The site on this target, a bacterial DUF4332 domain-containing protein, poses a problem of mixed chemistry. One part is crowded with charged and polar side chains, including arginines, an aspartate and histidines, which are costly to bury without partners. Another offers tyrosine, alanine, leucine and isoleucine, where shape and the exclusion of water generally matter more. A helical minibinder of 68 residues spans both.

Target sequence: MYRTLEYLRGISDDDVRRLRATGIRHTNQLLHRTSLEIDRARLSKRTGITTERLLGFAHQCTLMEVSGMERHLPTIRRFGVETMKDLRAQDADDLHKKLADAVGLAGAPRHSDVQYWISQATALDIIEEPEPAPPLPVVN

Starting binder: MSDELYDRYYSELEELIDNNGSTEEFEAFFEEMRNSNPDDEEAVLLYHALYRLYLIWKLAVKFRKKQQ

The two are predicted to dock like this:
């Protein structure tokens, strides 16, 4: 699932304008062009947005790809879940309980939904971290 | 490699993804890309980045189908 860039936290109107000038209009497009460190460096040079800020946007974009989790993203972020690696590390029982306590029974996901989110986090984590060693492919 | 060529390869792959392209269409795209710029290091790195994106997209489709 994707949104317009204005959805992203910490993004300015200038950032949106600069990204759109490179052909990036939606969070899914931004994710694809910020997943690898080399792509972030290229985009940073073109837009003036730092690679650190692009990485932060990429982590927000990749969490939107978890099927069924979007409506809970603001709440999950408050529990310190900001990346797919954070989500993967969650205990399903603990995360479910935190969500139920925060939003009440009517707004809470099912425990099985939380389990499914965590199972997606390993498979859908495409973000290359800048350290200790970026796993760029080497081709001869 | 120019920004125009970089953007074009991304856009072509994204169009195939958005239109649920066949395996044959993806393989033809990657074959053409690989053959067009074999000695350009940036183009080779982009090829591998896009192929990785394609493999991840295939996996994401499986998750969405299993949910439905």
């Amino acid at each position: 699932m994707y949104r317009t860039l204005e959805y992203l936290r910490g993004i300015s109107d200038d950032d949106v304008r600069r990204l759109r000038a490179t052909g990036i209009r939606h969070t899914n497009q931004l994710l694809h062009r910020t997943s690898l460190e080399i792509d972030r460096a290229r985009l940073s040079k073109r837009t003036g947005i730092t690679t650190e800020r692009l990485l932060g946007f990429a982590h927000q974009c990749t969490l939107m790809e978890v099927s069924g989790m979007e409506r809970h993203l603001p709440t999950i972020r408050r529990f310190g879940v900001e990346t797919m690696k954070d989500l993967r590390a969650q205990d399903a029982d603990d995360l479910h309980k935190k969500l139920a306590d925060a939003v009440g029974l009517a707004g809470a996901p099912r425990h099985s939904d939380v389990q499914y989110w965590i199972s997606q986090a390993t498979a859908l984590d495409i973000i290359e971290e800048p350290e200790p060693a970026p796993p760029l492919p080497v081709v001869n | 490699m120019s920004d125009e060529l970089y953007d074009r390869y991304y856009s072509e792959l994204e169009e195939l993804i958005d239109n649920n392209g066949s395996t044959e269409e993806f393989e033809a795209f990657f074959e053409e890309m690989r053959n067009s710029n074999p000695d350009d290091e940036e183009a080779v790195l982009l090829y591998h980045a896009l192929y990785r994106l394609y493999l991840i997209w295939k996996l994401a489709v499986k998750f969405r189908k299993k949910q439905q």

Structures and outcomes alike come from computation, not from an assay.

Residues belong to the binder unless labelled as the target's. At the start, helix 1 faces target H32, R33, D39, R42 and R46, while helix 3 runs from target R42 past target I126, A123 and Y116. Each mutant is made from, and compared with, the best design so far, called the incumbent.

## Mutant 1: M1Y+H48M

M1, at the N terminus, makes a backbone hydrogen bond to target R42, while H48 in helix 3 has no lasting target contact. Predicted affinity falls sharply, and the mutations are dropped. The binder can no longer be placed reliably. Tyrosine could make the same backbone bond, so the contacts do not explain the loss, and either mutation may be responsible.

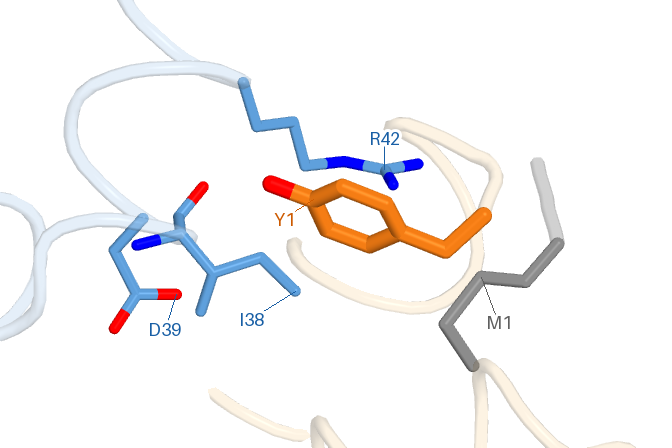
M1Y is overlaid on the earlier pose, with the old side chain in gray, the new one in orange and target I38, D39 and R42 in blue. In every panel, a dashed line is a polar contact in that particular model; the description keeps to bonds found in a majority of the models.

## Mutant 2: Y6A+Q67H

Y6 in helix 1 hydrogen-bonds to target D39 and rests against target R42. Q67, in the C-terminal tail, lies on target Y116. This mutant is a far poorer predicted binder, with no dependable binding geometry. Alanine removes both the ring and the hydroxyl, a plausible cause, though Q67H may contribute.

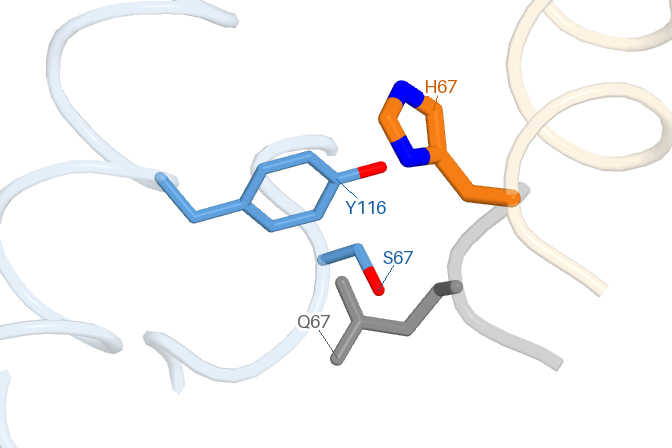
Q67H is overlaid on the earlier pose beside target S67 and Y116.

## Mutant 3: Y6K+A49R

Lysine replaces the tyrosine that meets target D39 and R42, and arginine replaces a helix 3 alanine that grazes target L36 and D39. Predicted binding is much weaker, and no convincing complex forms. Either new side chain could pair with the aspartate, but the target's nearby arginines may repel them, or R49 may lack room.

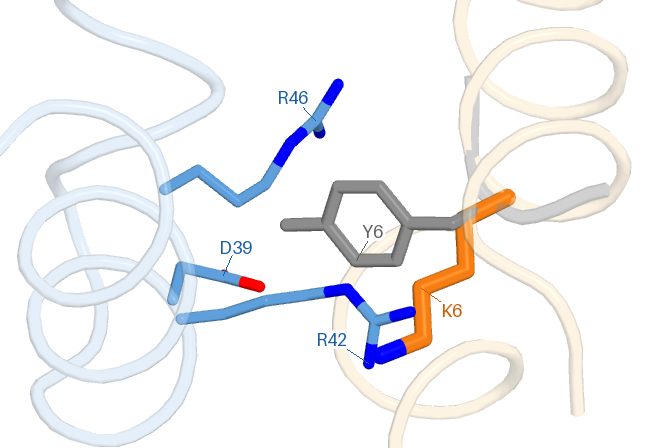
Y6K is overlaid on the earlier pose near target D39, R42 and R46.

## Mutant 4: Y6H+Q67R

Y6, the partner of target D39 and R42, takes a smaller ring, and Q67, against target Y116, takes a positive charge. The pair is predicted to be harmful. H6 keeps both of tyrosine's interactions, R67 only brushes target Y116, and A49 settles against target L36. Histidine may fill the space less well despite keeping the same partners, but its effect is not isolated.

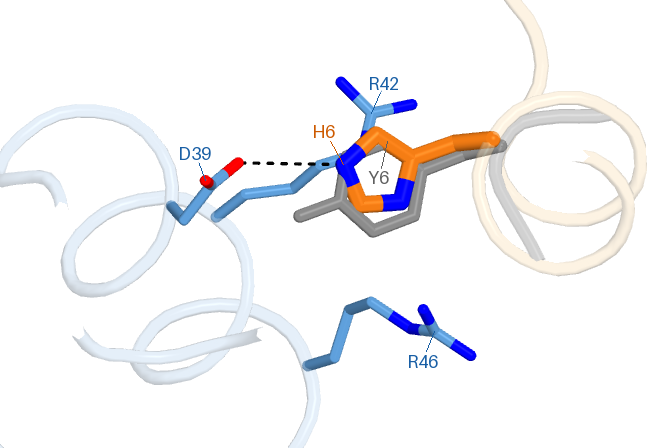
Y6H is shown with target D39, R42 and R46.

## Mutant 5: R52Y

R52 in helix 3 lies against target I126 and hydrogen-bonds to its backbone. Predicted affinity is about unchanged, so the starting design remains the incumbent. Y52 makes only glancing contact with target D125 and I126, which suggests that the arginine's interactions contribute little here.

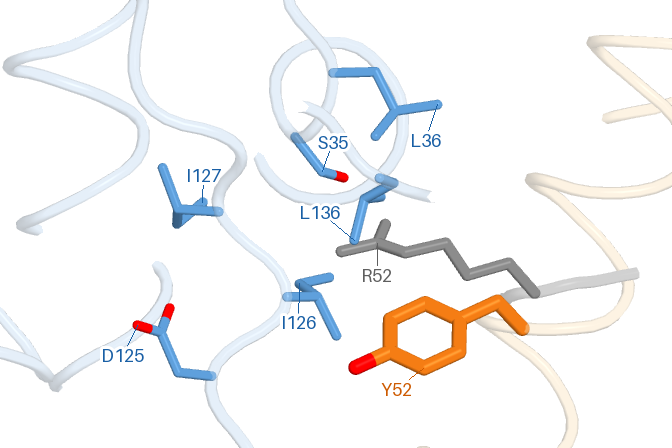
R52Y is shown among target S35, L36, D125 and I126.

## Mutant 6: Y10K+E14R

In helix 1, Y10 lies against target H32 and R33 and hydrogen-bonds to target D39 and the backbone of target H32. E14 forms a salt bridge with target R33. The mutant is predicted to bind more weakly. K10 keeps the contacts with target H32 and pairs with target D39, but neither new residue holds target R33. D3 also loses target R46, and R52 loses its bond to target I126. Added positive charge probably suits this arginine-rich patch poorly.

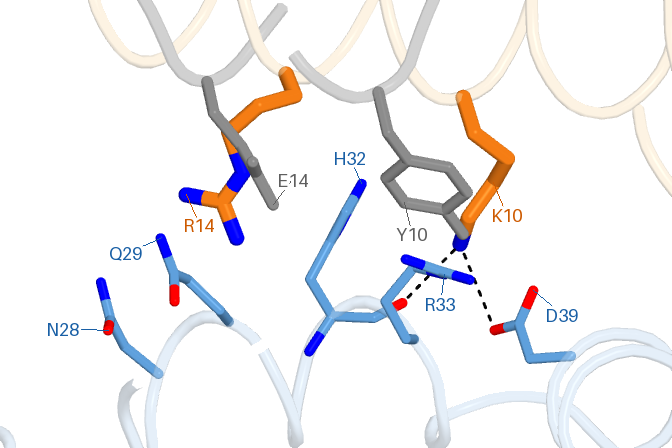
Y10K+E14R is shown with target N28, Q29, H32, R33 and D39.

## Mutant 7: M1Q

Glutamine replaces the methionine whose backbone bonds to target R42. Predicted affinity falls steeply, and the binder's placement becomes uncertain. This single mutation shows that the prediction is sensitive to position 1, although a backbone contact does not explain why the side chain should matter.

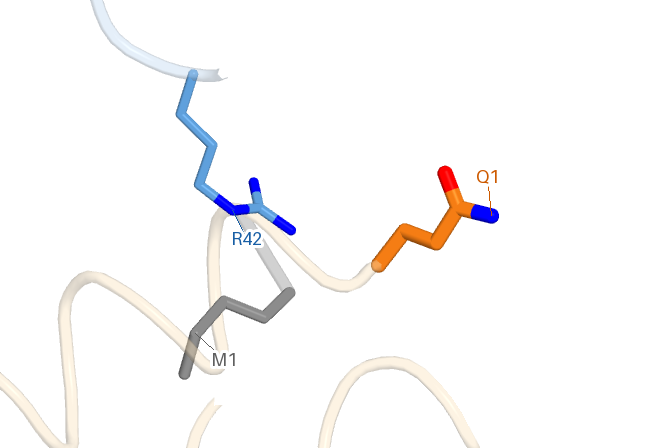
M1Q is shown beside target R42.

## Mutant 8: S11Q+L53H

S11 in helix 1 skims target R33, and L53 in helix 3 presses against target H32. The result is a poorer predicted binder. Q11 stays peripheral, while H53 keeps the packing and adds a hydrogen bond to the backbone of target H32. That bond may not repay the cost of stripping water from a polar ring, though S11Q could also play a part.

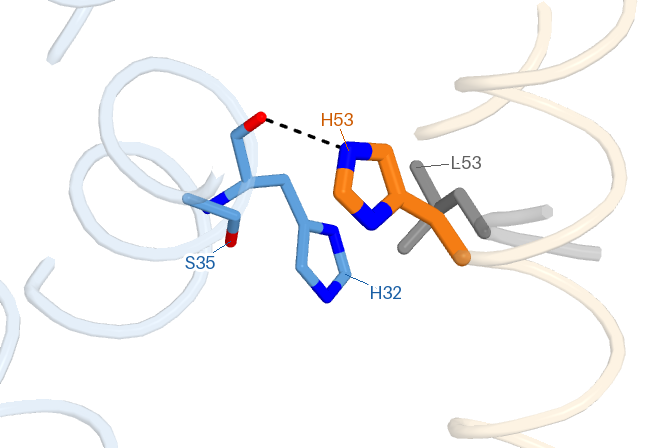
L53H is shown with target H32 and S35.

## Mutant 9: S2W+R52Y

S2, in the N-terminal loop, lightly contacts target R42, and R52 holds target I126. Together the mutations are predicted to be very harmful, leaving no reliable arrangement of the two chains. Since R52Y alone is about neutral, suspicion falls on the bulky tryptophan.

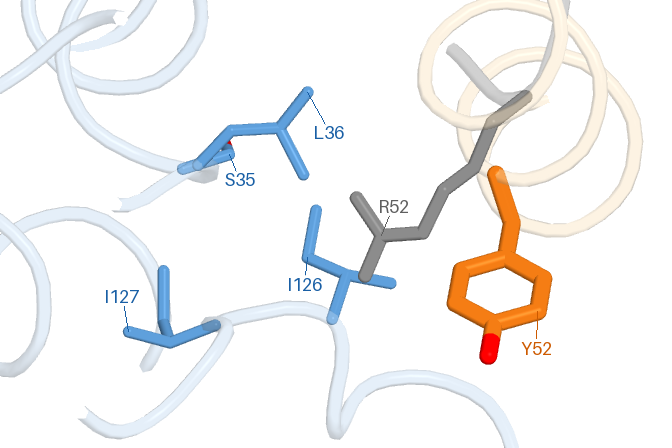
R52Y is shown with target S35, L36, I126 and I127.

## Mutant 10: F63L+Q67R

F63, late in helix 3, nestles among target Y116, Q120 and A123 and makes a backbone hydrogen bond to that tyrosine, which Q67 also touches. Predicted binding is weaker. L63 hardly reaches target Y116 and A123. R67 lies on target Y116 and forms a salt bridge with target D113, but sits near the like charge of target R110. Lost aromatic packing is a likely cause, perhaps compounded by repulsion.

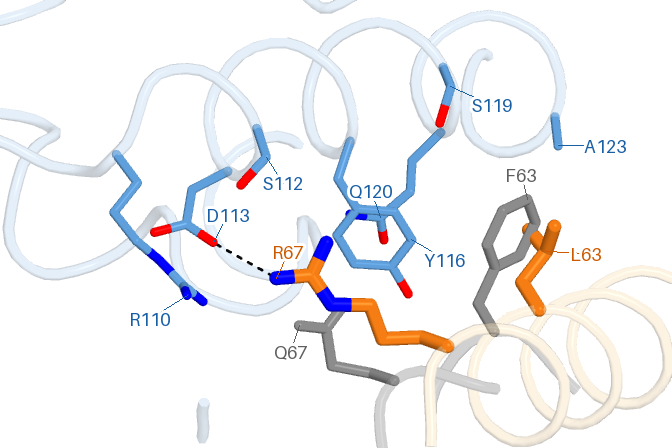
F63L+Q67R is shown with target R110, D113, Y116, Q120 and A123.

## Mutant 11: L45Y

L45 in helix 3 just reaches target I38. With tyrosine there, the design is predicted to bind far more weakly and finds no well-defined position. Losing so slight a contact hardly explains this, but the larger ring may crowd the interface or disturb the binder's own packing.

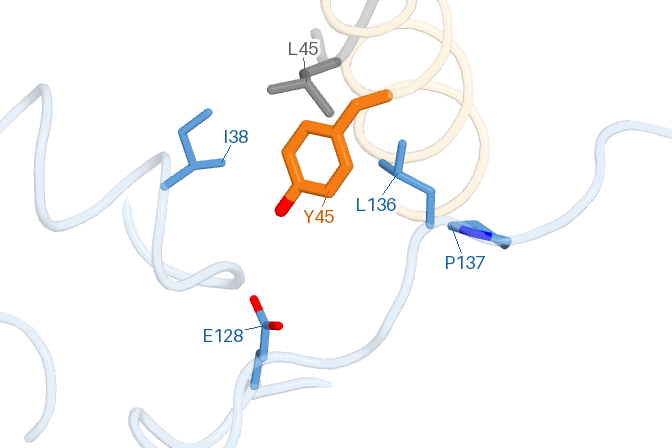
L45Y is shown near target I38, E128, L136 and P137.

## Mutant 12: I56A+Q67R

I56 in helix 3 sits against target I126, and Q67 against target Y116. Predicted affinity rises greatly, and this mutant becomes the incumbent. A56 only grazes target L124 and I126, while R67 lies loosely near target S67, G68, D113 and Y116. These light contacts do not explain the gain, though a smaller residue may let helix 3 seat better. Q67R also appears in two poorer mutants, which hints at I56A, but neither mutation is tested alone.

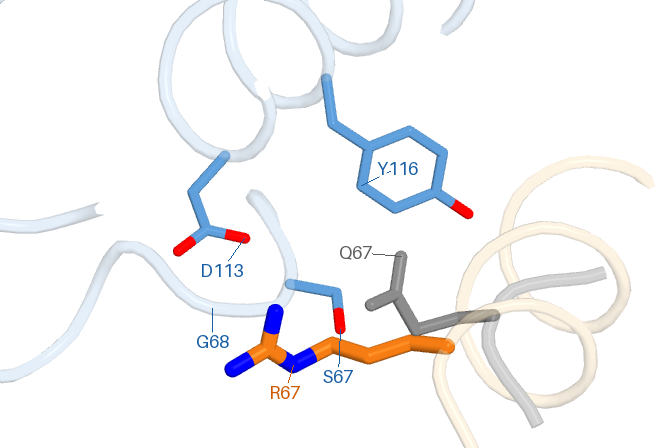
Q67R is shown with target S67, G68, D113 and Y116.

## Mutant 13: L53N

Asparagine replaces the leucine resting on target H32. Predicted affinity falls, and leucine stays. Like H53 earlier, N53 touches target H32 and bonds to its backbone. However, Y10 loses its packing against that histidine, and E14 loses the hydrogen bond it makes there in the incumbent. Both polar replacements suggest that nonpolar fit at position 53 is worth more than an extra bond.

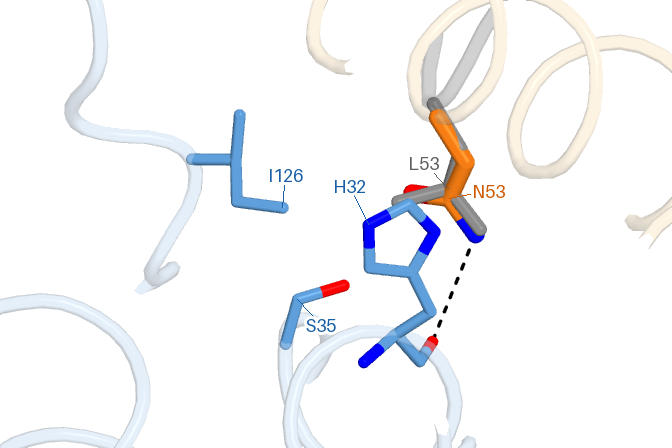
L53N is shown with target H32, S35 and I126.

## Mutant 14: L13F

L13 in helix 1 has no persistent contact with the target. The phenylalanine version is a better predicted binder and takes over as incumbent. F13 only brushes target H32, so the benefit may be indirect, perhaps through firmer packing within the binder.

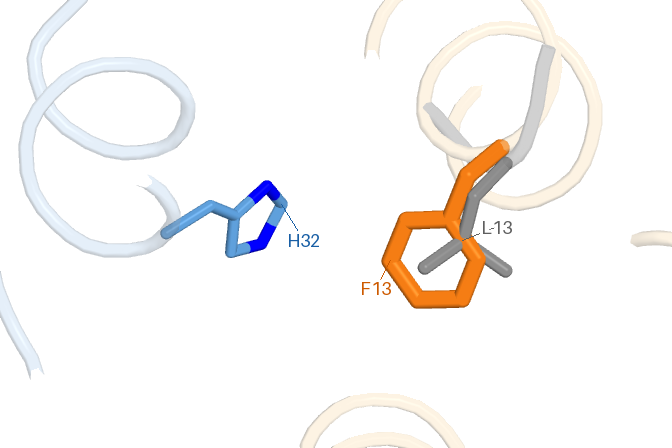
L13F is shown beside target H32.

## Mutant 15: E14D+R52Y

In the incumbent, E14 touches target Q29 and H32 and hydrogen-bonds to the latter. R52 lies along target L36 and I126, bonding to target S35 and the backbone of target I126. The pair is predicted to be harmless but brings no clear gain, and it is not kept. D14 retains the contact with target Q29 and the bond to target H32, and Y52 keeps both interactions with target I126. Elsewhere, I17 meets target H32 and D18 bonds to target Y2. Gains and losses may roughly cancel.

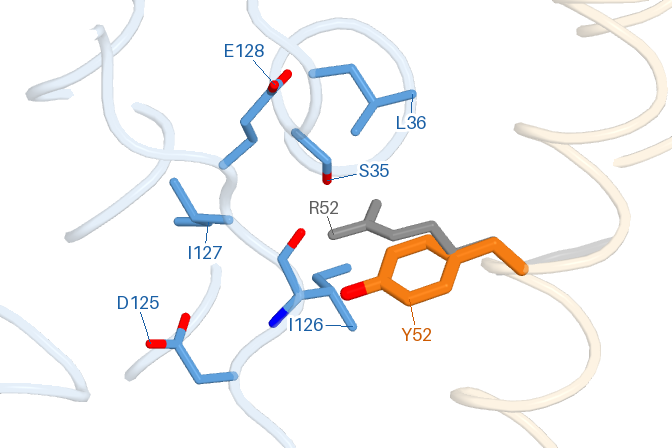
R52Y is shown among target S35, L36, D125, I126, I127 and E128.

## Mutant 16: Y10F+D18E

Y10 gives up the hydroxyl that links it to target D39 and the backbone of target H32. D18, in faint contact with target N28 from helix 1, grows by one carbon. Predicted binding is far weaker. The binder docks differently, with F10 against target L36 and E18 lacking a stable partner. The hydroxyl probably helps locate helix 1, although D18E cannot be excluded as a cause.

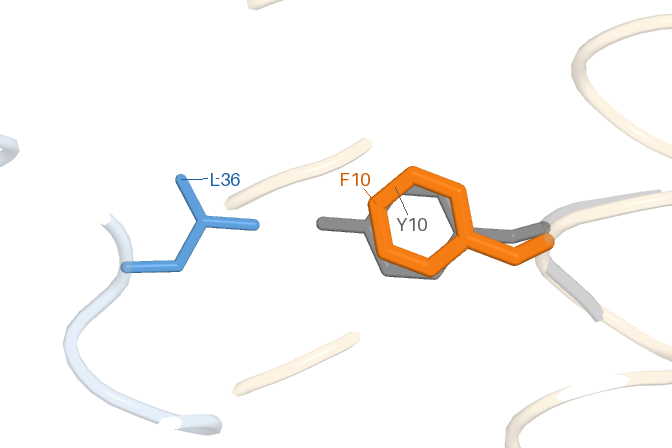
Y10F is shown near target L36, with the old binder overlaid on the new pose.

## Mutant 17: N19R+R34I

Neither N19 in helix 1 nor R34 in helix 2 has a consistent target contact. Predicted affinity falls a long way. The binder adopts another orientation, in which I34 skims target L136 and R19 has no regular partner. The contacts leave the cause unclear, though altered interactions within the binder are possible.

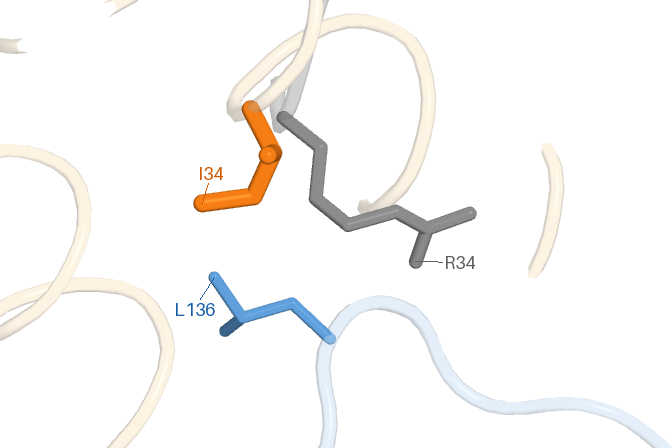
R34I is shown near target L136, with the old binder overlaid on the new pose.

## Mutant 18: S11Q+E14D

S11 has no lasting target contact in the incumbent, while E14 touches target Q29 and bonds to target H32. The mutant is predicted to bind more tightly and becomes the incumbent. Q11 gains no partner, and D14 keeps those two interactions. I17 now rests on target H32 and D18 bonds to target H26, while R52 leaves target L36. The I17 contact appears in both E14D mutants, so the shorter acid may let helix 1 approach more closely. Neither mutation earns the credit alone, since each appears earlier in a pair that brings no gain.

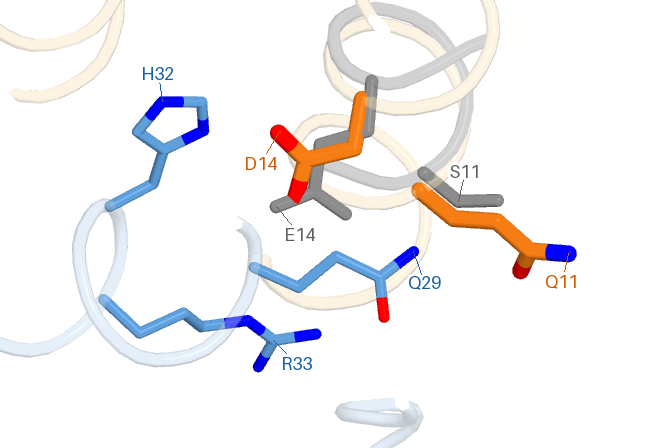
S11Q+E14D is shown with target Q29, H32 and R33.

## The resulting design

The best design overall is mutant 18, which carries S11Q+L13F+E14D+I56A+Q67R. It is predicted to bind far more tightly than the start, through a confidently modelled interface.

Final binder: MSDELYDRYYQEFDELIDNNGSTEEFEAFFEEMRNSNPDDEEAVLLYHALYRLYLAWKLAVKFRKKRQ

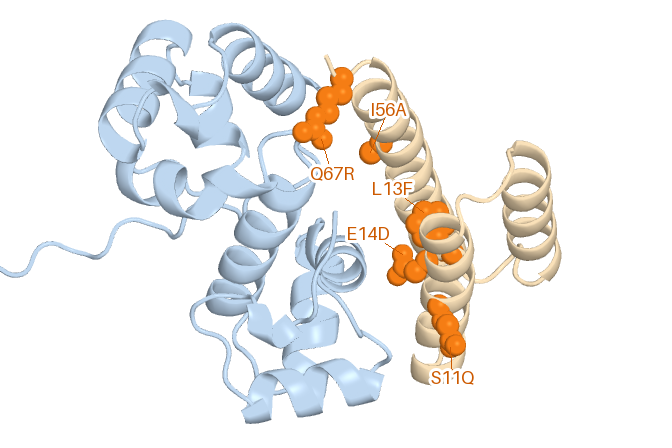
The final complex shows the target in pale blue and the binder in pale orange, with side chains that differ from the start as orange spheres.

## What this target wants

At the charged patch, the predictions favor acids and tyrosines. D3, D7 and E42 pair with the cluster of target R33, R42 and R46, while Y6 and Y10 combine ring packing with hydrogen bonds to target D39. Every mutant that replaces either tyrosine is a poorer predicted binder, though each carries a second mutation. Around target H32, the favored arrangement is nonpolar L53 and I17, an acid at position 14 and phenylalanine at position 13.

At the hydrophobic patch, the best modelled design spreads aromatic F63 across target Y116, Q120, A123 and L124, supported by L59 and A60. It has a small residue at position 56 together with arginine at 67, and position 52 tolerates either arginine or tyrosine.

The predictions argue against adding positive charge opposite the target's arginines, putting polar residues at position 53, shrinking F63, placing tyrosine at 45 or disturbing the first two residues. They also favor judging the fit as a whole, since a new hydrogen bond or salt bridge repeatedly accompanies weaker predicted binding.